Nanobody recognition of a MoaD/ThiS family protein

The target was a MoaD/ThiS family protein from a Chloroflexota bacterium, a member of a family of small sulfur carriers with a ubiquitin-like fold.

Target sequence: MTVSVRIPRVLRGHTDGQAIVQLQAANMAELLDSLYRDFPSLRESLGGGSEDVLKFTNFFINDTEVVERGGMAAELSDGDTVTILPSMAGGYR

Starting nanobody sequence: EVQLAESGGGLVEPGGSLRLSCAASGRNRIILAMGWGRQAPGKQRELVATITRGGTTNYVDSVKGRFTISRDNAKNTVYLQMNSLKPEDTAVYYCNAYAVSPDDDGAISWGQGTQVTVSS

The two are predicted to dock like this:
């Protein structure tokens, strides 16, 4: 599945300035793994691997919150856009 | 790109209540989350409460049990019910929103602010 990931401005230093990156993934856990493989420094900014990340960061699959789609097991389809919601309570500077 | 219109601030006695409102308007935008921050005189702005499109809420510890955030998705409006107000809640309260569109990267917008003053 080819999925677009929308990167918030505060994190684009970790993605070479890219606002949108394309990744291959069948579900959110695979997407996170691919994202960290391509951009390792994002791991600390997003709060870690699949077991911890939703404690610190929220994601949307198109218009739907990931937690409503089954969390990190949520399935992805070709052409989906995943939006990383910046932490409103987190320590982004 | 997203315009935010805050209302509901004012002067209230300690122990009193206020309800803040913020309407968001976005041209070809989807509002994924909204929230409130506040800035007291001489202090940095702090986040107070957030709510996502799906209804997930977060609060700073100092307001838990006293403040309630809610939203009306049909109106793109967020509310902050503030109960048991204390003098230390005195601040300018700012609405914010995170919005996206198919043709643009997501951004956080902030409103102009509404003054809340709690004094005896």
């Amino acid at each position: 599945m080819t999925v677009s990931v929308r990167i918030p401005r505060v994190l684009r230093g970790h993605t070479d300035g890219q606002a949108i990156v394309q990744l291959q993934a069948a579900n959110m856990a695979e997407l996170l793994d691919s994202l960290y493989r391509d951009f390792p420094s994002l791991r600390e900014s997003l709060g870690g691997g699949s077991e911890d990340v939703l404690k610190f960061t929220n994601f949307f699959i198109n218009d739907t919150e990931v937690v409503e789609r089954g969390g990190m097991a949520a399935e992805l389809s070709d052409g989906d856009t995943v939006t990383i919601l910046p932490s409103m309570a987190g320590g982004y500077r | 790109e997203v315009q935010l219109a805050e209302s509901g601030g004012g002067l209230v006695e300690p122990g009193g209540s206020l309800r803040l409102s913020c309407a968001a308007s976005g041209r070809n935008r989807i509002i994924l989350a909204m929230g409130w921050g506040r800035q007291a005189p001489g202090k940095q702005r702090e986040l107070v409460a957030t709510i996502t499109r799906g209804g997930t809420t977060n609060y700073v510890d100092s307001v838990k049990g006293r403040f309630t955030i809610s939203r009306d998705n049909a109106k793109n409006t967020v509310y902050l019910q503030m109960n048991s107000l204390k003098p230390e809640d005195t601040a300018v309260y700012y609405c914010n929103a995170y919005a996206v569109s198919p043709d643009d990267d997501g951004a956080i917008s902030w409103g102009q602010g509404t003054q809340v003053t709690v004094s005896s």

The site spanned strand residues Arg6, Phe60 and Thr83, helical residues Arg9, Arg12, Val67 and Glu68, and loops bearing Asp63, Glu65, Leu85, Pro86 and Met88. Both chains are numbered sequentially, without an antibody numbering scheme. All structures and outcomes described here were computed, and none comes from an assay. The starting nanobody could not be placed reliably on the target.

1. Tyr98Ile, in CDR3, was predicted to be deleterious relative to the starting design. The nanobody lacked a dependable pose with either the aromatic or the branched side chain, so no contact could explain the result.

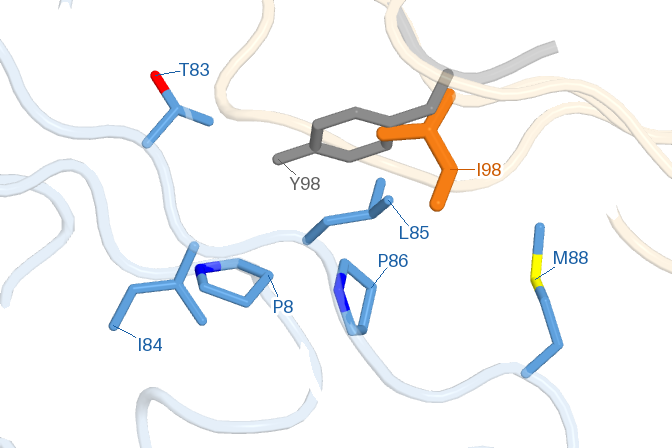
Tyr98Ile near target Pro8, Leu85, Pro86 and Met88, with the old side chain gray, the new one orange and target residues blue. Dashes in these pictures mark polar contacts in a single prediction; the discussion ignores those that don't recur across predictions.

2. Leu32Asn in CDR1, together with Gly54Gln in CDR2, reduced predicted binding. Both mutations introduced polar amides, but the binding mode remained uncertain and their effects could not be separated.

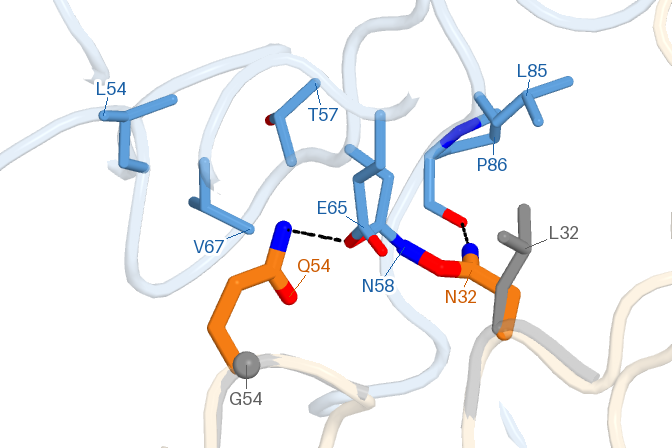
Leu32Asn and Gly54Gln near target Asn58, Glu65, Val67 and Leu85, with the old binder laid onto the new pose.

3. Leu32Phe, in CDR1, was predicted to be strongly beneficial. A credible pose emerged, in which the new ring lay against target Phe60, Thr83 and Leu85. A broad aromatic side chain probably covered this largely nonpolar patch well enough to anchor the nanobody. This variant became the best design so far.

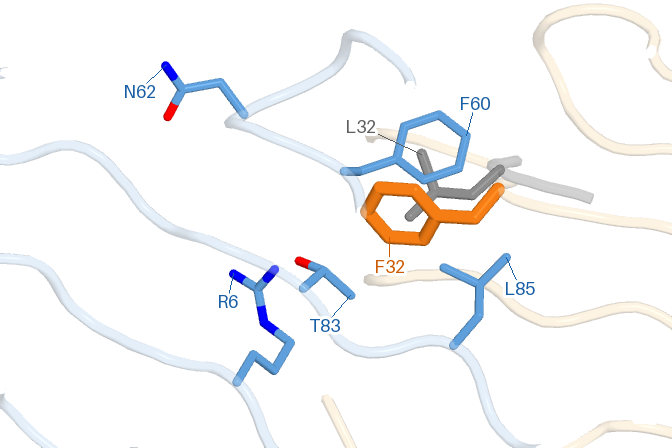
Leu32Phe with target Phe60, Thr83 and Leu85.

4. For Thr56Ser, in CDR2, the predicted effect was negative. Serine kept threonine's hydrogen bond to target Glu65, but binder Arg53 lost its salt bridge to target Asp63. The threonine methyl group may have helped to hold the loop in position.

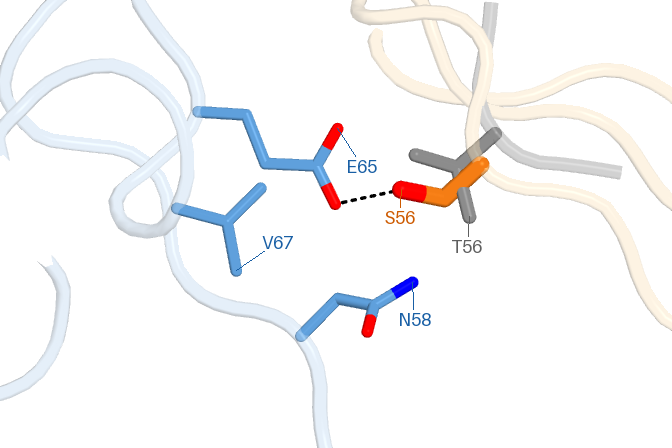
Thr56Ser with target Asn58, Glu65 and Val67.

5. Combining Thr56Ser with Gly106Asp in CDR3 was predicted to be deleterious. Ser56 still bonded to target Glu65. Gly106 had made a backbone hydrogen bond with target Arg9, whereas aspartate formed hydrogen bonds with that residue and salt bridges to Arg9 and Arg12. Elsewhere, binder Thr52 gained contact with target Phe60, but Ile30 and Arg53 lost their hold on target Asp63, which may have offset the gains.

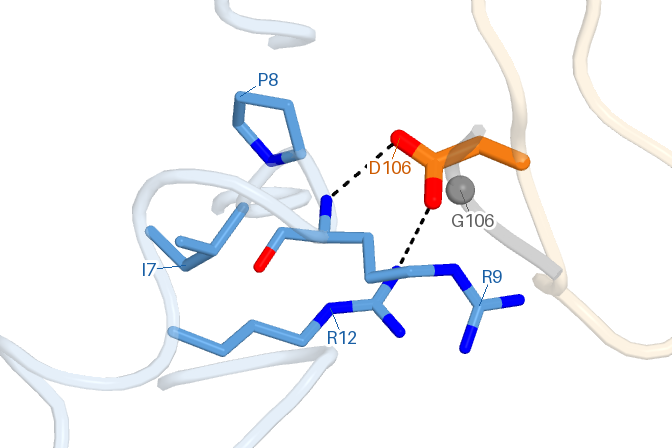
Gly106Asp with target Pro8, Arg9 and Arg12.

6. Gly106Asp alone also reduced predicted binding. The aspartate again paired with target Arg9 and Arg12, and binder Ile30 and Arg53 again parted from target Asp63. That rearrangement therefore did not require Ser56. In this background, complementary charges were not enough to improve the interface as a whole.

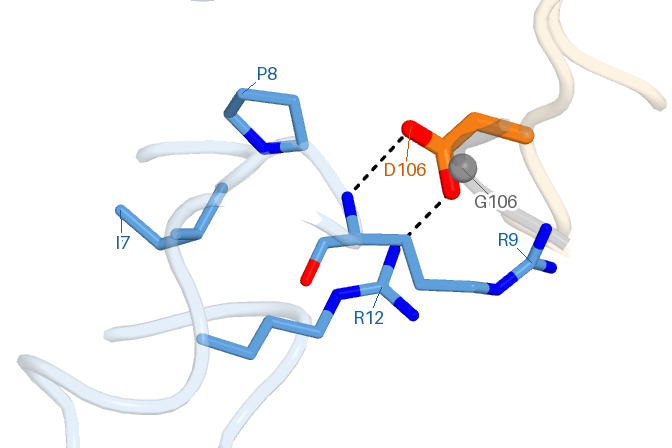
Gly106Asp with target Ile7, Pro8, Arg9 and Arg12.

7. Ile108Leu, in CDR3, had a large negative predicted effect. Isoleucine had rested against target Pro86 and Tyr92, whereas leucine met Met88 instead. Binder Phe32 lost contact with target Leu85, and Gly106 lost its backbone bond to target Arg9. Since the two side chains are isomers, the cause was probably shape, with the altered branch point unsettling CDR3.

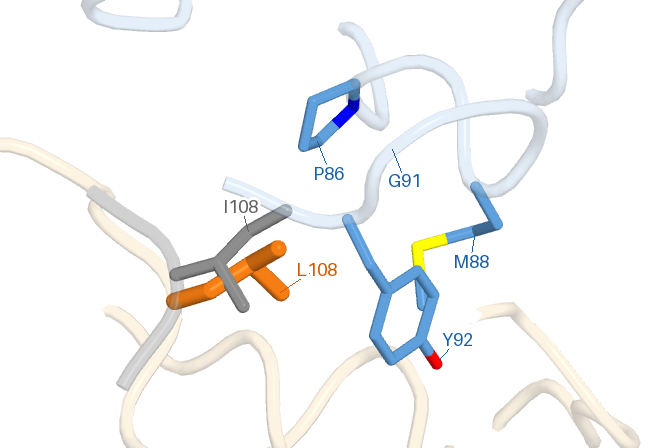
Ile108Leu with target Pro86, Met88 and Tyr92.

8. With Gly106Lys, predicted binding fell sharply. Glycine had shared a backbone hydrogen bond with target Arg9, but the lysine variant had no reliable pose at all. Repulsion between the added positive charge and target Arg9 and Arg12 was a plausible cause.

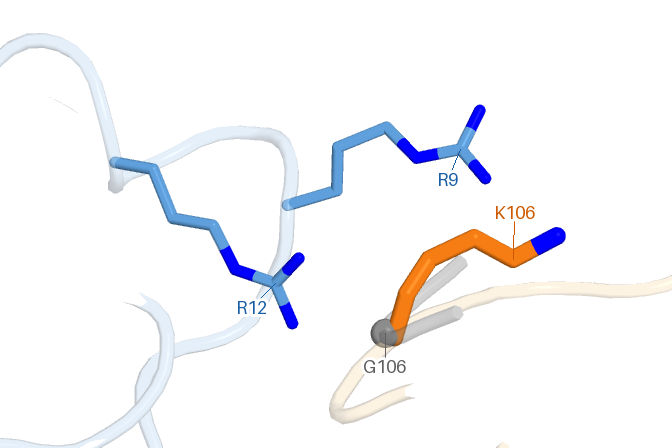
Gly106Lys near target Arg9 and Arg12, with the variant laid onto the earlier design's pose.

9. Gly55Ile, in CDR2, improved predicted binding. Glycine had only grazed target Glu65, whereas isoleucine bonded to it through the backbone and laid its side chain against Val67 and Glu68. Binder Thr56 added a backbone bond to Glu65, and Thr52 settled against target Asn58 and Phe60. The added nonpolar contact and closer seating of CDR2 apparently outweighed the loss of the Ile30 and Arg53 contacts with target Asp63. The mutation was carried forward alongside Phe32.

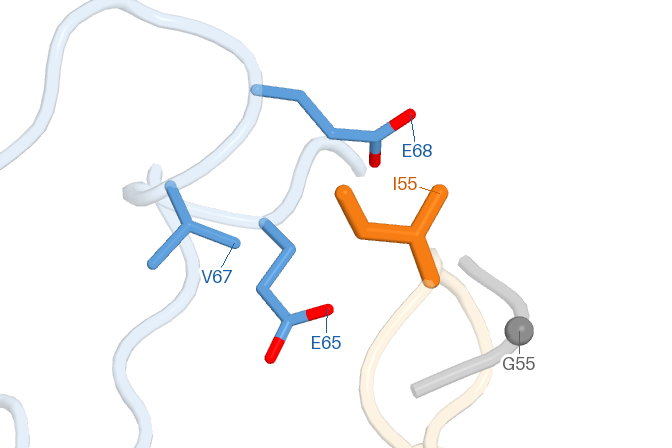
Gly55Ile with target Glu65, Val67 and Glu68.

10. The reversion Phe32Leu was predicted to be strongly deleterious. Leucine still touched target Phe60 and Thr83 but no longer reached Leu85. In CDR2, Thr52 lost contact with target Phe60, and Ile55 lost its backbone bond to Glu65. The larger ring thus appeared to support the neighboring loop as well as its own patch.

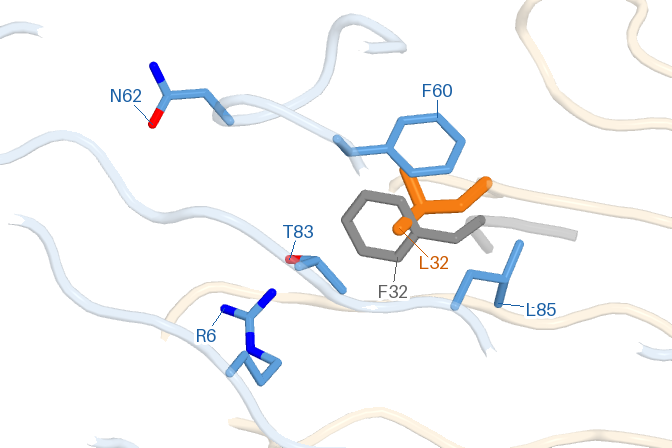
Phe32Leu with target Phe60, Thr83 and Leu85.

11. Asn28Phe in CDR1, paired with Gly106Asp, had a positive predicted effect. Neither residue at position 28 made lasting contact with the target. Asp106, like glycine, bonded through its backbone to target Arg9, and it added a salt bridge to Arg12. Binder Ile30 regained target Asp63 and Asp104 gained a backbone bond to target Arg6, although Tyr98 left target Pro8 and Arg29 came close to the like-charged Arg6. Gly106Asp had been unfavorable before Ile55 was present, so the gain could have come from Phe28, the changed background or the combination. Both mutations entered the best design so far.

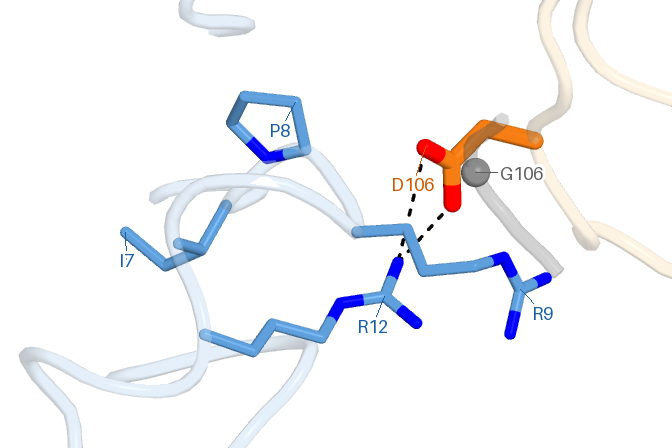
Gly106Asp with target Pro8, Arg9 and Arg12.

12. Gly54Ser, in CDR2, was predicted to be deleterious. Glycine had brushed target Phe60, Glu65 and Glu68, while serine pressed against both glutamates and hydrogen-bonded to Glu68. Neighboring Ile55, however, lost its backbone bond to Glu65 and its contacts with Val67 and Glu68. Even a small side chain seemed to displace a more useful neighbor.

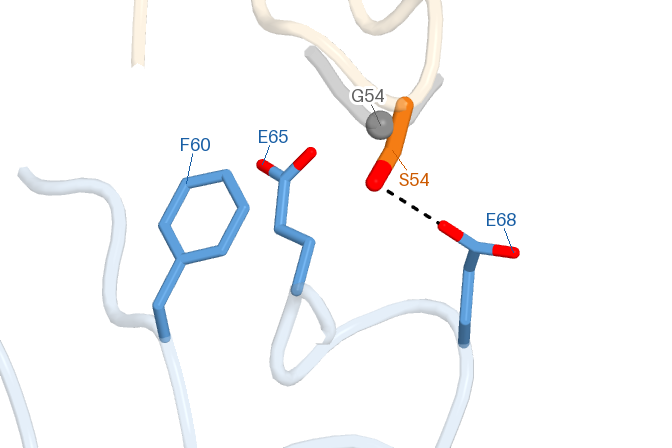
Gly54Ser with target Phe60, Glu65 and Glu68.

13. Phe32Leu together with Thr56Ile greatly reduced predicted binding. Leu32 retained only target Phe60 from the patch the ring had covered. Ile56, lacking a hydroxyl, touched target Val67 in place of threonine's hydrogen bonds to Glu65, and binder Thr52 and Arg53 came away from Phe60. Because Phe32Leu had been very costly by itself, the contribution of Thr56Ile remained unclear.

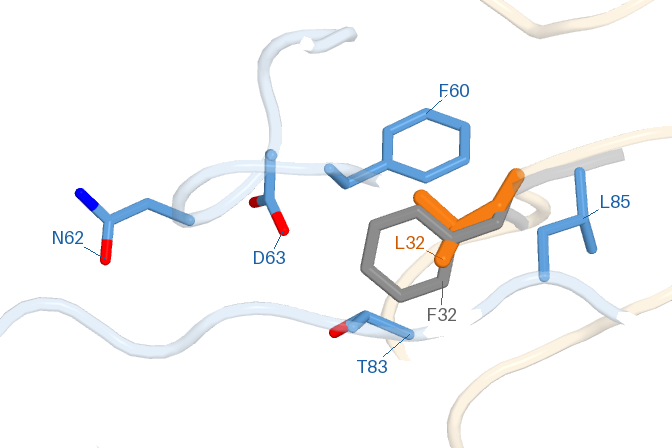
Phe32Leu with target Phe60, Asp63, Thr83 and Leu85.

14. The predicted effect of Gly54Asp was strongly negative. Where glycine had made only light contact, aspartate met target Glu65 and Glu68 and hydrogen-bonded to the Glu65 backbone, but placed its negative charge beside that glutamate's own. Binder Phe32 lost target Leu85, and Thr52 lost Asn58 and Phe60. Charge repulsion probably compounded the crowding inferred for serine.

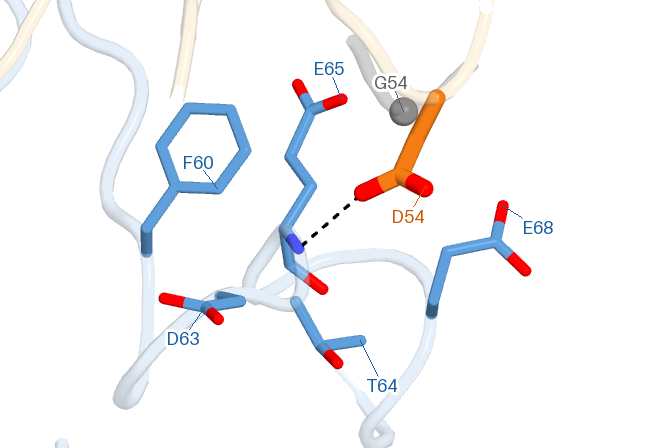
Gly54Asp with target Phe60, Glu65 and Glu68.

15. Asp106Trp was predicted to be highly deleterious. The indole lay against target Arg6, Ile7 and Pro8, giving up the backbone bond to Arg9 and the salt bridge to Arg12. Binder Asp105 took over the pairing with Arg12, but distant contacts were lost, including Leu47 with target Ala89 and the Thr56 backbone bond to Glu65. The bulky ring may have shifted the whole nanobody.

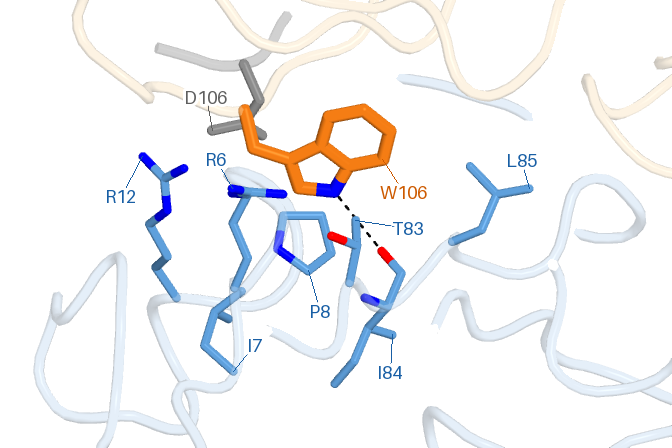
Asp106Trp with target Arg6, Ile7, Pro8 and Arg12.

16. Ile108Thr left predicted binding essentially unchanged, and isoleucine was retained. Isoleucine had by then been contacting target Pro86 and Met88, whereas threonine only skimmed Pro86, and binder Tyr98 lost contact with target Leu85. Threonine shares isoleucine's branching at the beta carbon, which leucine lacks, so that shape may have mattered more than the extent of nonpolar contact.

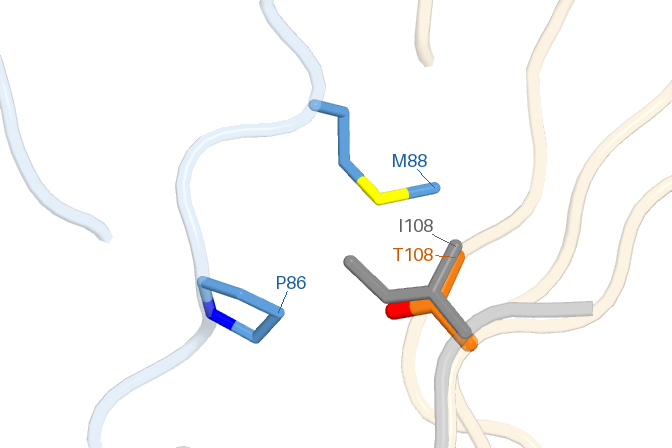
Ile108Thr with target Pro86 and Met88.

17. Ala97Trp, in CDR3, caused a large drop in predicted binding. Despite its size, tryptophan made no more than alanine's marginal contact with target Met88. Binder Asp106 gained a hydrogen bond to the backbone of target Arg9, while Asp104 lost its backbone bond to Arg6. These changes hardly explained so large an effect, though the bulk may have strained the base of the loop.

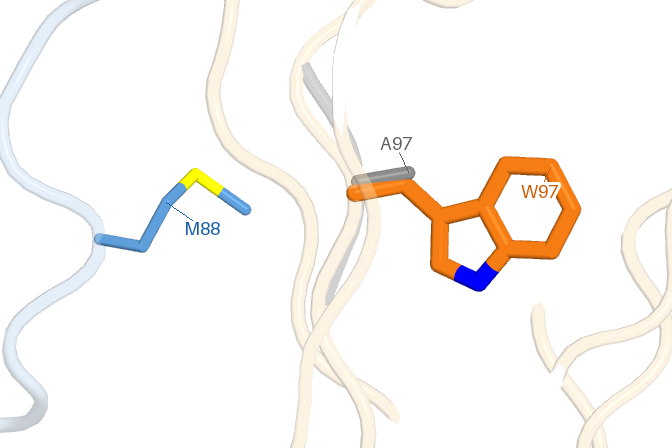
Ala97Trp with target Met88.

The best design overall was variant 11, carrying Asn28Phe, Leu32Phe, Gly55Ile and Gly106Asp. Its interface was modeled with confidence, and its predicted binding was far better than that of the starting nanobody.

Final sequence: EVQLAESGGGLVEPGGSLRLSCAASGRFRIIFAMGWGRQAPGKQRELVATITRGITTNYVDSVKGRFTISRDNAKNTVYLQMNSLKPEDTAVYYCNAYAVSPDDDDAISWGQGTQVTVSS

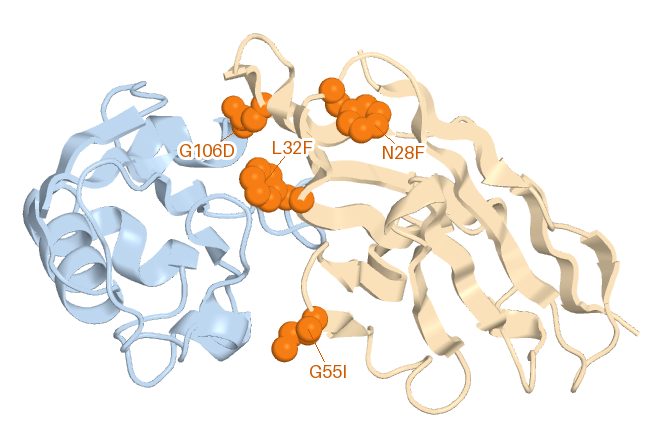
The final complex, with the target pale blue, the binder pale orange and the side chains that differ from the start as orange spheres.

The predictions favored, above all, an aromatic side chain at binder position 32, where phenylalanine spanned target Phe60, Thr83 and Leu85. In CDR2 they favored glycine at 54, a nonpolar isoleucine at 55 against target Val67 and Glu68, and threonine at 56, which joined Thr52 in hydrogen bonding to Glu65. In CDR3, Tyr98 covered target Leu85, Pro86 and Met88, and the adjacent position 108 accepted either of the beta-branched residues tried. Binder Asp104 and Asp106 complemented target Arg6 and Arg12, although Asp106 was favored only in the company of Phe28 and Ile55.

The predictions disfavored leucine at 32 or 108, serine at 56, a side chain at 54 (especially an acidic one), lysine or tryptophan at 106, and tryptophan at 97. New hydrogen bonds and salt bridges were often insufficient when they came at the expense of contacts elsewhere in the interface.